Minibinder design against Venturia malate dehydrogenase

The target is malate dehydrogenase from Venturia, possibly a single domain of it: MFQRTLLPMLLAFTGIITAAALPNPSPQNSERAIAIKLPASSLPPPTGSLHYIALALGTQNYTCAATPGSTTAAPVSIGAVAKLSNAAKYLRSHPDQIGTLTGLVLERSTKSGGASDPAQSLGLPYLGQHYFTAAPSSPEFDLTAVHARVVAKKLANVAAPANACSGSNNAGAVDWLELGDNGAGLSFGGVSYVYRVETAGGKAPATCSGKSGVFTVPYAAQYWFYG

The starting design is a helical minibinder of 91 residues: MDAIQRLGEIFREIAETKNYSPDERFLFLAFMSMLTNQLEALRKQGVLGNKEVVRRLLKAQLQQYEAQGGDVEELKEIFKDAIKEIIEEEQ

Backbone model:
Amino acid sequence: MFQRTLLPMLLAFTGIITAAALPNPSPQNSERAIAIKLPASSLPPPTGSLHYIALALGTQNYTCAATPGSTTAAPVSIGAVAKLSNAAKYLRSHPDQIGTLTGLVLERSTKSGGASDPAQSLGLPYLGQHYFTAAPSSPEFDLTAVHARVVAKKLANVAAPANACSGSNNAGAVDWLELGDNGAGLSFGGVSYVYRVETAGGKAPATCSGKSGVFTVPYAAQYWFYG
Amino acid sequence: MDAIQRLGEIFREIAETKNYSPDERFLFLAFMSMLTNQLEALRKQGVLGNKEVVRRLLKAQLQQYEAQGGDVEELKEIFKDAIKEIIEEEQ
Repeated sequence: MFQRTLLPMLLAFTGIITAAALPNPSPQNSERAIAIKLPASSLPPPTGSLHYIALALGTQNYTCAATPGSTTAAPVSIGAVAKLSNAAKYLRSHPDQIGTLTGLVLERSTKSGGASDPAQSLGLPYLGQHYFTAAPSSPEFDLTAVHARVVAKKLANVAAPANACSGSNNAGAVDWLELGDNGAGLSFGGVSYVYRVETAGGKAPATCSGKSGVFTVPYAAQYWFYG
Repeated sequence: MDAIQRLGEIFREIAETKNYSPDERFLFLAFMSMLTNQLEALRKQGVLGNKEVVRRLLKAQLQQYEAQGGDVEELKEIFKDAIKEIIEEEQ
């Protein structure tokens, strides 16, 4: 117990306003944050600071209502809906799980028929919701727990890695995306870029064969928010 | 402002003003988003001018929302007005 020195503790401060003989580091800087990086891809690298990481669990939504049963027409995307859980603390403590968490969550949700919430089982706090506006259709990230919102547009996309979880319909994982503020003045809270990465499931079948109206495809993803 | 955008704004106001739990709010926003984006997709495909198509779509979506525990009673009047407005715009 005598091996501790008081000098380092007095100097470990404080990022905040000083007084005589006070160092400035914030007490919050004593939290052990492991720096984590956006999973590697050919998407343009993020600019700004990482603010949030969401684990998303929900559905990609499609319609065949204009081409019912067509063996040649593809389903039309009508957006996505997802519950967003705050995954930043968890992934900072388990950085080796960034590449596997999303597939695991989707598999657990699928096996329960949606009856369990794997994000809640992991203790991930609620962050918000993801859905699309209409007229025009824009992806929206309503981060109610942190009083932030992004109304976005797609800037870039790349295919998910070949080993991504294909989902229960075995149609594959949706693309990874770079999204950015769409310029309509509806975003707030200091975030302007959203990366959809580590996607699992969500792709529709190639055609409307066997489909006549709206259907949903379960998916999971990570959304990384920068600003 | 077009009728689909106006419907989406009505739904957003409901989500903000009603005493929904987080799960109830998510269910309602999911319903709102799917319905309004499906209407927009059908409009782009040129099939939204048929009143029976719109009526069947709204009925199916309300039934799904109610089956998931959603409260549909207050939405029925909104939907009656929305059908009329959307059809008028497609004329």

The site is a set of target strands carrying Asn61, Ile78, Val81 to Lys83, Gln129, Tyr131, Glu140, Asp142 and Val214, bordered by loops at Ala65 to Ala66 and Thr133 to Ser137. The binder lays its second helix across this surface, with its first helix alongside. All structures and outcomes here come from computer modelling, and none has been measured.

Trial 1. With isoleucine in place of Gln5, methionine in place of Phe26 and leucine in place of Gln61, in the binder's first, second and third helices, predicted binding is sharply reduced. Ile5 still meets target Ala135, and Met26 still meets Ala82, Lys83 and Gln129, but Leu61 loses a faint contact with Val214. The binder shifts, and its Glu40 leaves Ala135. No single mutation can be blamed.

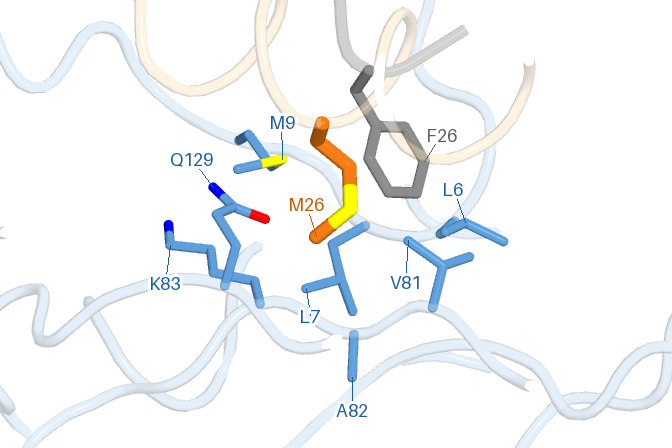
Methionine in place of Phe26 near target Ala82, Lys83 and Gln129, with the old side chain gray, the new one orange and target residues blue. The close-ups each come from a single predicted structure, whose polar contacts are dashed; the text follows the consensus of the predictions, so the two can differ.

Trial 2. The second helix takes tryptophan in place of Phe26, isoleucine in place of Ser33 and tyrosine in place of Met34, and computed binding falls steeply. The model cannot place this variant reliably, so its contacts are unknown. Isoleucine cannot make the side-chain hydrogen bond that serine offers the backbone of target Phe132, and the larger rings may crowd the interface.

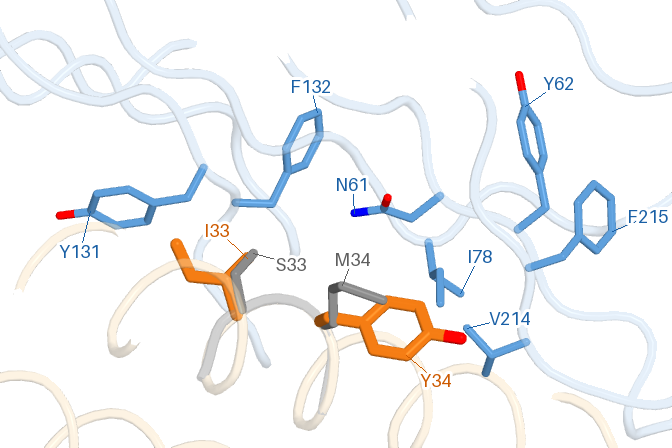
Tyrosine in place of Met34 and isoleucine in place of Ser33, overlaid on the earlier pose near target Asn61, Ile78 and Phe132.

Trial 3. Alanine in place of Gln38 and serine in place of Glu40, both in the second helix, improve predicted binding. Ala38 only grazes target Ile78 and Val214, where glutamine packed, and Ser40 gives up a hydrogen bond to the Ala135 backbone. Meanwhile, binder Ile4 gains contact with Ala135 and binder Gln61 settles against Val214. Shorter side chains may let the neighbouring helices approach. Both mutations are carried forward in the current lead.

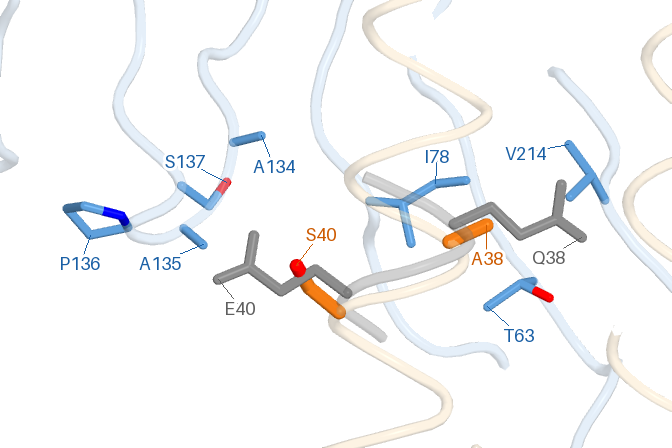
Alanine in place of Gln38 and serine in place of Glu40, near target Ile78, Ala135 and Val214.

Trial 4. Methionine in place of Asp2, near the binder's amino terminus, joins glutamine in place of Phe26 and tyrosine in place of Leu29, and computed binding goes down. Met2 loses a marginal contact with target Ala135. Gln26 hydrogen-bonds to the Lys83 backbone but leaves Val81 and Ala82. Tyr29 reaches Gln129 as well as Tyr131, while binder Arg25 loses its hydrogen bond to Gln129 and salt bridge with Asp142. The lost nonpolar packing and charge pairing are both plausible costs.

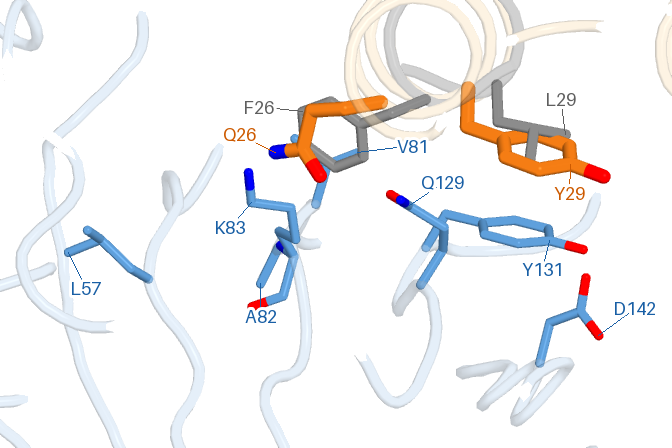
Glutamine in place of Phe26 and tyrosine in place of Leu29, near target Lys83, Gln129 and Tyr131.

Trial 5. Methionine in place of Gln5, methionine in place of Leu29 and arginine in place of Gln45 leave predicted binding unchanged. They keep their respective target partners, Ala135, Tyr131 and Ala66. Binder Arg25 loses its hydrogen bond to Gln129 and Met32 leaves Tyr131, at no evident net cost.

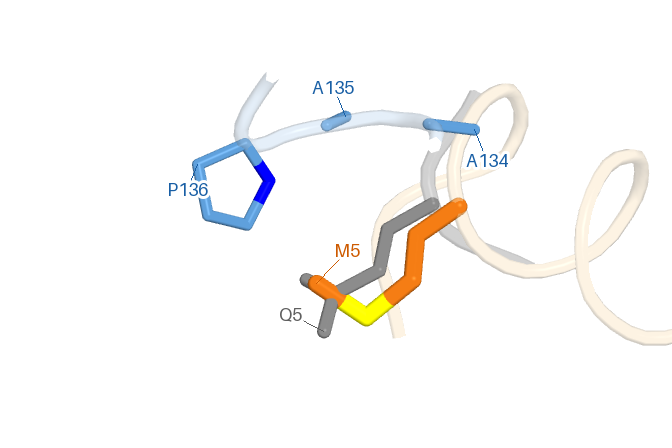
Methionine in place of Gln5, beside target Ala134, Ala135 and Pro136.

Trial 6. With asparagine in place of Pro22, methionine in place of Leu29 and isoleucine in place of Val53, the design is more likely to bind, by the model. Asn22, at the start of the second helix, keeps the backbone hydrogen bond to target Gln129 and adds packing against Tyr126. Met29 stays on Tyr131, and Ile53, in the third helix, skims Ala65 as valine did. The Arg25 and Met32 losses of trial 5 recur. The Tyr126 contact may help, but no mutation is isolated. All three enter the current lead.

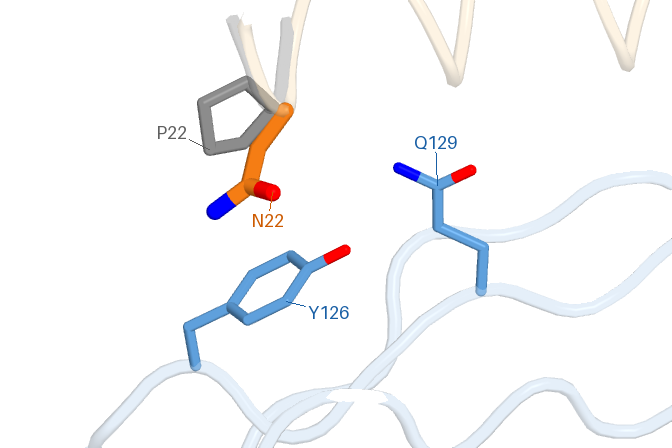
Asparagine in place of Pro22, beside target Tyr126 and Gln129.

Trial 7. Tyrosine in place of Arg25 and tyrosine in place of Phe28, both in the second helix, leave computed binding level. In the current lead, Arg25 lies against target Gln129, hydrogen-bonds to Tyr131 and forms a salt bridge with Asp142. Tyr25 keeps the Gln129 packing and hydrogen-bonds to Asp142, so a neutral donor apparently serves. Position 28 stays clear of the target.

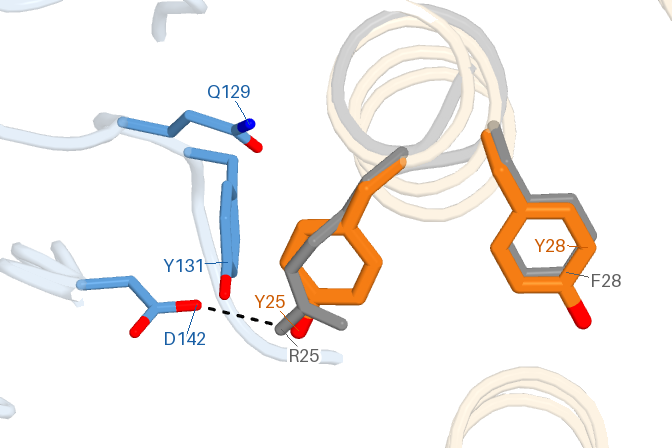
Tyrosine in place of Arg25 and of Phe28, with target Gln129, Tyr131 and Asp142.

Trial 8. Proline in place of Asn22 and isoleucine in place of Met34 make no clear difference to predicted binding. Ile34 rests on target Asn61 as methionine does. The restored proline keeps both the Gln129 backbone bond and the Tyr126 contact, which weakens the case that asparagine explains trial 6.

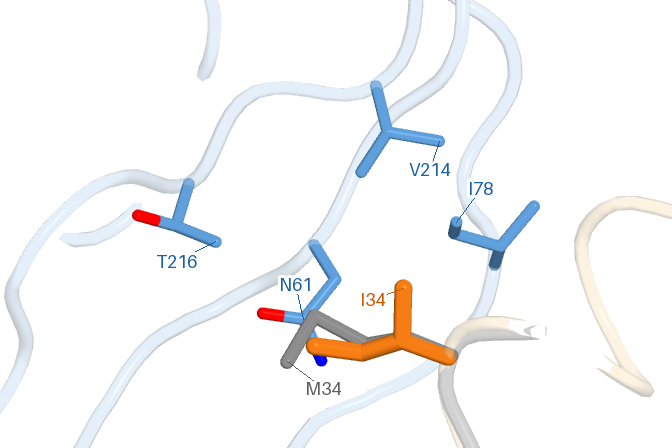
Isoleucine in place of Met34, near target Asn61, Ile78 and Val214.

Trial 9. With aspartate in place of Asn22, alanine in place of Gln45 and lysine in place of Glu77, computed binding holds steady. Asp22 keeps both of asparagine's target partners. Ala45, at the end of the second helix, nearly loses Ala66, suggesting that this contact matters little. Position 77, in the fourth helix, has no stable target contact with either charge.

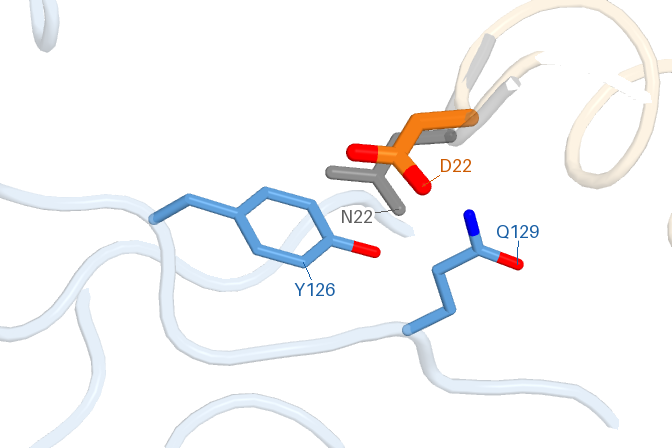
Aspartate in place of Asn22, next to target Tyr126 and Gln129.

Trial 10. Serine in place of Asp2, isoleucine in place of Leu27 and glutamate in place of Gln45 leave the design about as likely to bind, by the model. Position 2 still brushes target Ala135, and position 27 remains off the interface. Glu45 lies against Ala66 as glutamine and arginine do, so charge seems unimportant there.

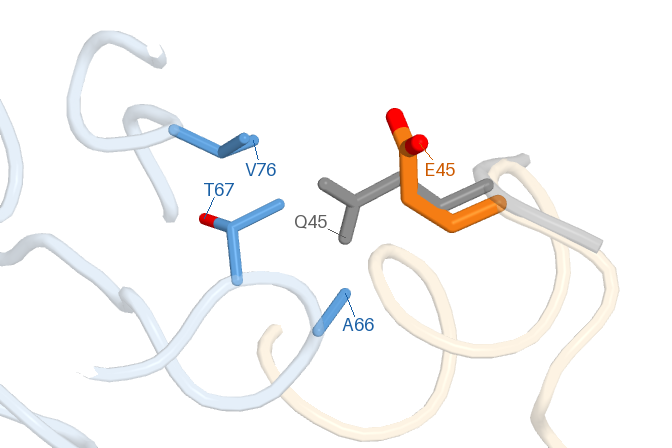
Glutamate in place of Gln45, near target Ala66, Thr67 and Val76.

Trial 11. Aspartate in place of Asn22, now with lysine in place of Gln68, leaves predicted binding unchanged. Position 68, in the third helix, does not engage the target. Asp22 again holds Tyr126 and Gln129, as suits a position whose hydrogen bond uses its backbone.

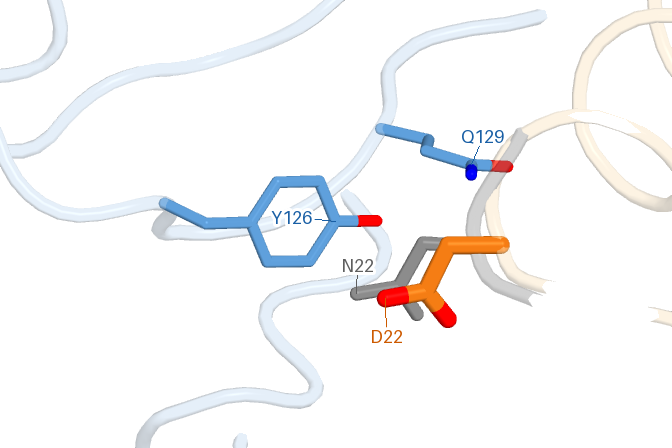
Aspartate in place of Asn22, with target Tyr126 and Gln129.

Trial 12. With isoleucine in place of Met34 and asparagine in place of Asp81, computed binding stays about the same. Ile34 again covers target Asn61, and binder position 81, in the fourth helix, makes no lasting contact. Binder Leu42 slips off Ala66 without an apparent penalty.

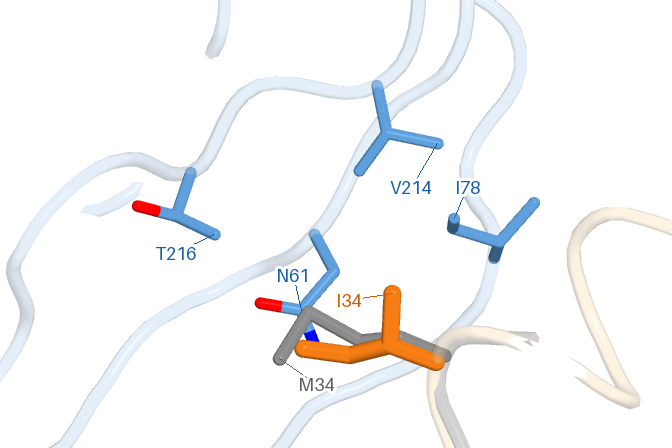
Isoleucine in place of Met34, among target Asn61, Val214 and Thr216.

Trial 13. Alanine in place of Asn22, leucine in place of Phe26 and histidine in place of Val47 leave predicted binding where it is. Ala22 keeps its target partners, and His47, in the loop after the second helix, stays on Ala66. Binder Met34 also reaches Val214 and Thr216. Leu26 preserves the packing on Val81, Ala82, Lys83 and Gln129, so this patch appears to accept a nonpolar side chain without a ring.

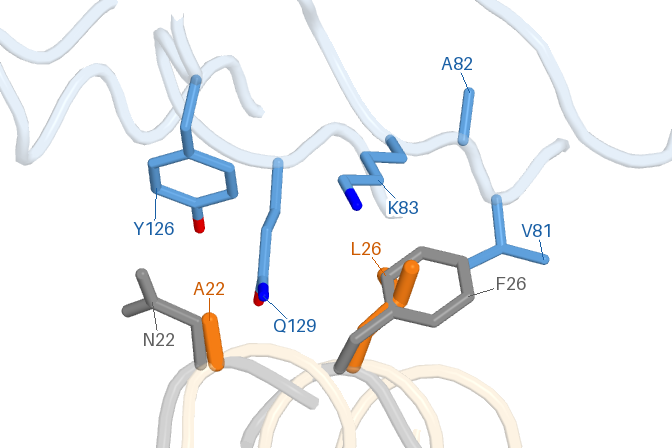
Leucine in place of Phe26 and alanine in place of Asn22, near target Val81, Lys83, Tyr126 and Gln129.

Trial 14. Glutamine in place of Arg25 and valine in place of Ala30 reduce predicted binding. Gln25 loses the bonds to target Tyr131 and Asp142 and scarcely reaches Gln129. Val30 stays on Val81, while binder Met34 gains Thr216 and Gln5 leaves Ala135. Since tyrosine at 25 keeps a bond to Asp142 and is tolerated, losing that link is a plausible cause, though valine's added bulk may contribute.

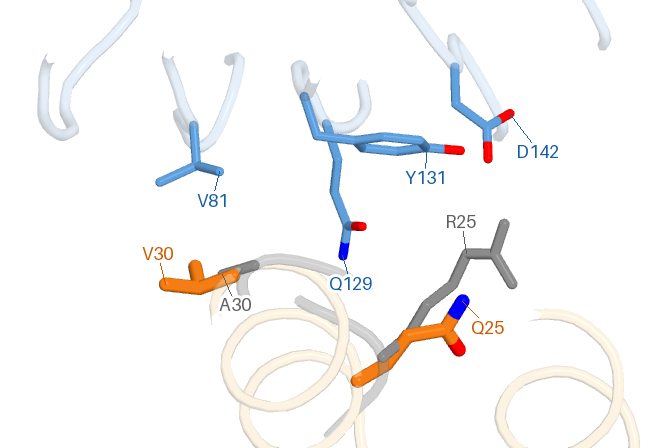
Glutamine in place of Arg25 and valine in place of Ala30, with target Val81, Gln129, Tyr131 and Asp142.

Trial 15. With aspartate in place of Thr36 and tyrosine in place of Leu57, in the second and third helices, the design is far less likely to bind, by the model. Asp36 remains against target Ala134, and Tyr57 presses on Val214, which leucine only grazes. Binder Asn37 gains contacts with Phe132 and Ala134, but Gln5, Leu42 and Gln61 lose Ala135, Ala66 and Val214, respectively. Burying a charge against alanine may be costly, or the tyrosine may displace its neighbours.

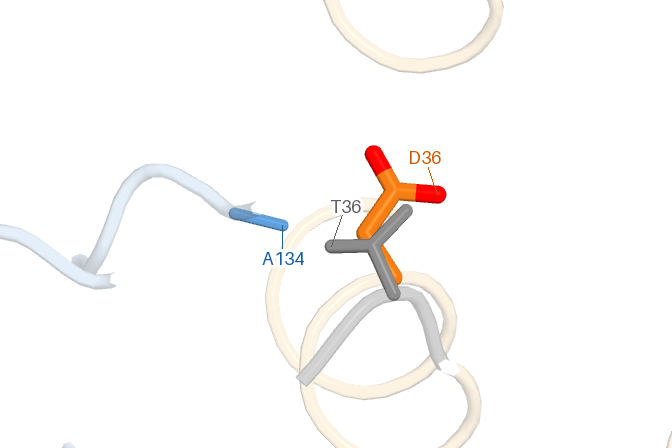
Aspartate in place of Thr36, beside target Ala134.

Trial 16. Asparagine in place of Asp23 and phenylalanine in place of Met29, both in the second helix, leave computed binding level. The salt bridge with target Lys83 becomes a hydrogen bond, which seems sufficient. Phe29 stays on Tyr131, binder Met32 returns to it, and the Phe26 backbone gains a hydrogen bond to Gln129.

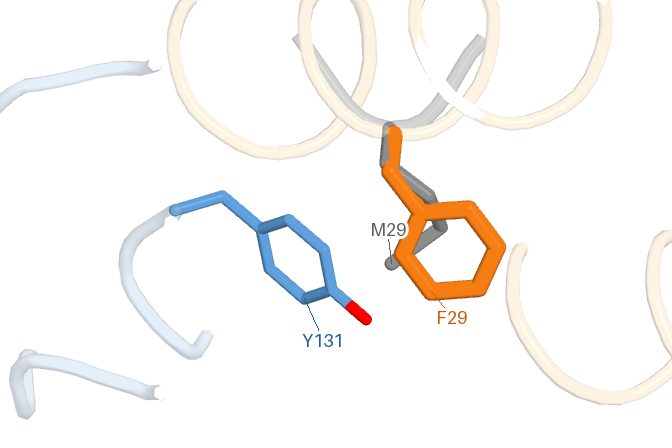
Phenylalanine in place of Met29, against target Tyr131.

Trial 17. With valine in place of Asp23 and valine in place of Leu57, computed binding goes down. Val23 has no polar group to offer target Lys83 and loses the contact. Val57 brushes Ala65 instead of Val214, and binder Phe26 leaves Val81. The contrast with asparagine suggests that Lys83 needs a polar partner, although position 57 could share the blame.

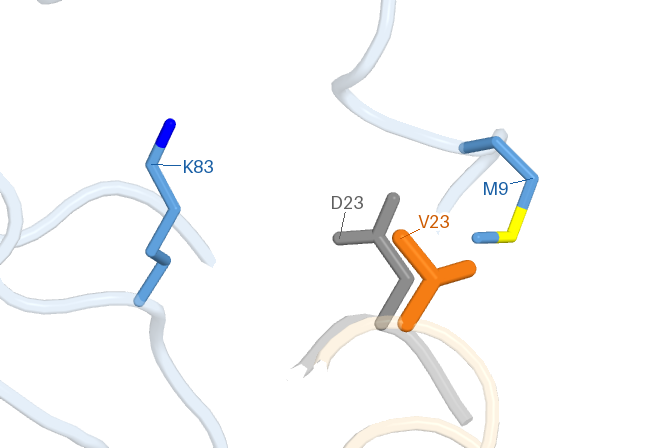
Valine in place of Asp23, near target Lys83 and Met9.

Trial 18. The first helix takes phenylalanine in place of Gln5 and histidine in place of Arg12, and predicted binding is unchanged. Phe5 stays on target Ala135, and binder Met32 regains Tyr131. His12 only skims Tyr131, Glu140 and Arg149. Removing arginine costs a salt bridge with Glu140 but also takes a positive charge away from Arg149, and these effects may cancel.

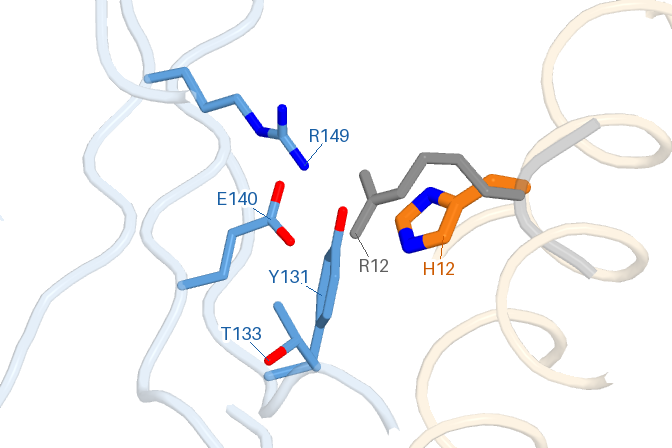
Histidine in place of Arg12, near target Tyr131, Glu140 and Arg149.

The best design overall is that of trial 6: MDAIQRLGEIFREIAETKNYSNDERFLFMAFMSMLTNALSALRKQGVLGNKEIVRRLLKAQLQQYEAQGGDVEELKEIFKDAIKEIIEEEQ

It carries Asn22, Met29, Ala38, Ser40 and Ile53. Its predicted binding is greatly improved over the start, and the model is confident in its interface.

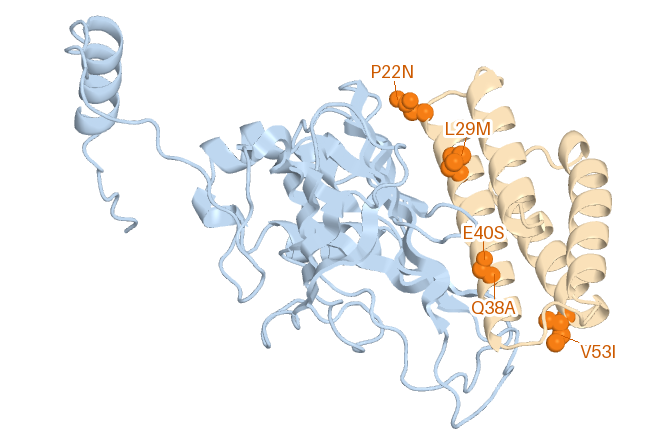
The final complex, with the target pale blue, the binder pale orange and side chains that differ from the start as orange spheres.

The predictions favor an interface carried by the binder's second helix, though mutations are always tested in groups and individual preferences are inferred. Position 23 suits a polar partner for target Lys83, aspartate or asparagine, and position 25 a long donor that reaches Asp142, arginine or tyrosine. Phenylalanine or leucine at 26 covers Val81 to Lys83, and leucine, methionine or phenylalanine at 29 meets Tyr131. Methionine or isoleucine at 34 fits against Asn61. The best design keeps Ala30 against Val81, and Ser33 and Asn37 hydrogen-bonded to the backbone of Phe132 and Thr133. Small residues at 38 and 40 are favored as a pair, while positions 22 and 45 accept varied chemistry.

The predictions argue against stripping the bonds to Lys83 or Asp142 and against crowding the middle of the helix. Methionine, tryptophan or glutamine at 26, tyrosine at 29, aspartate at 36, and replacements for binder Leu57 or Gln61 appear only in designs with reduced predicted binding.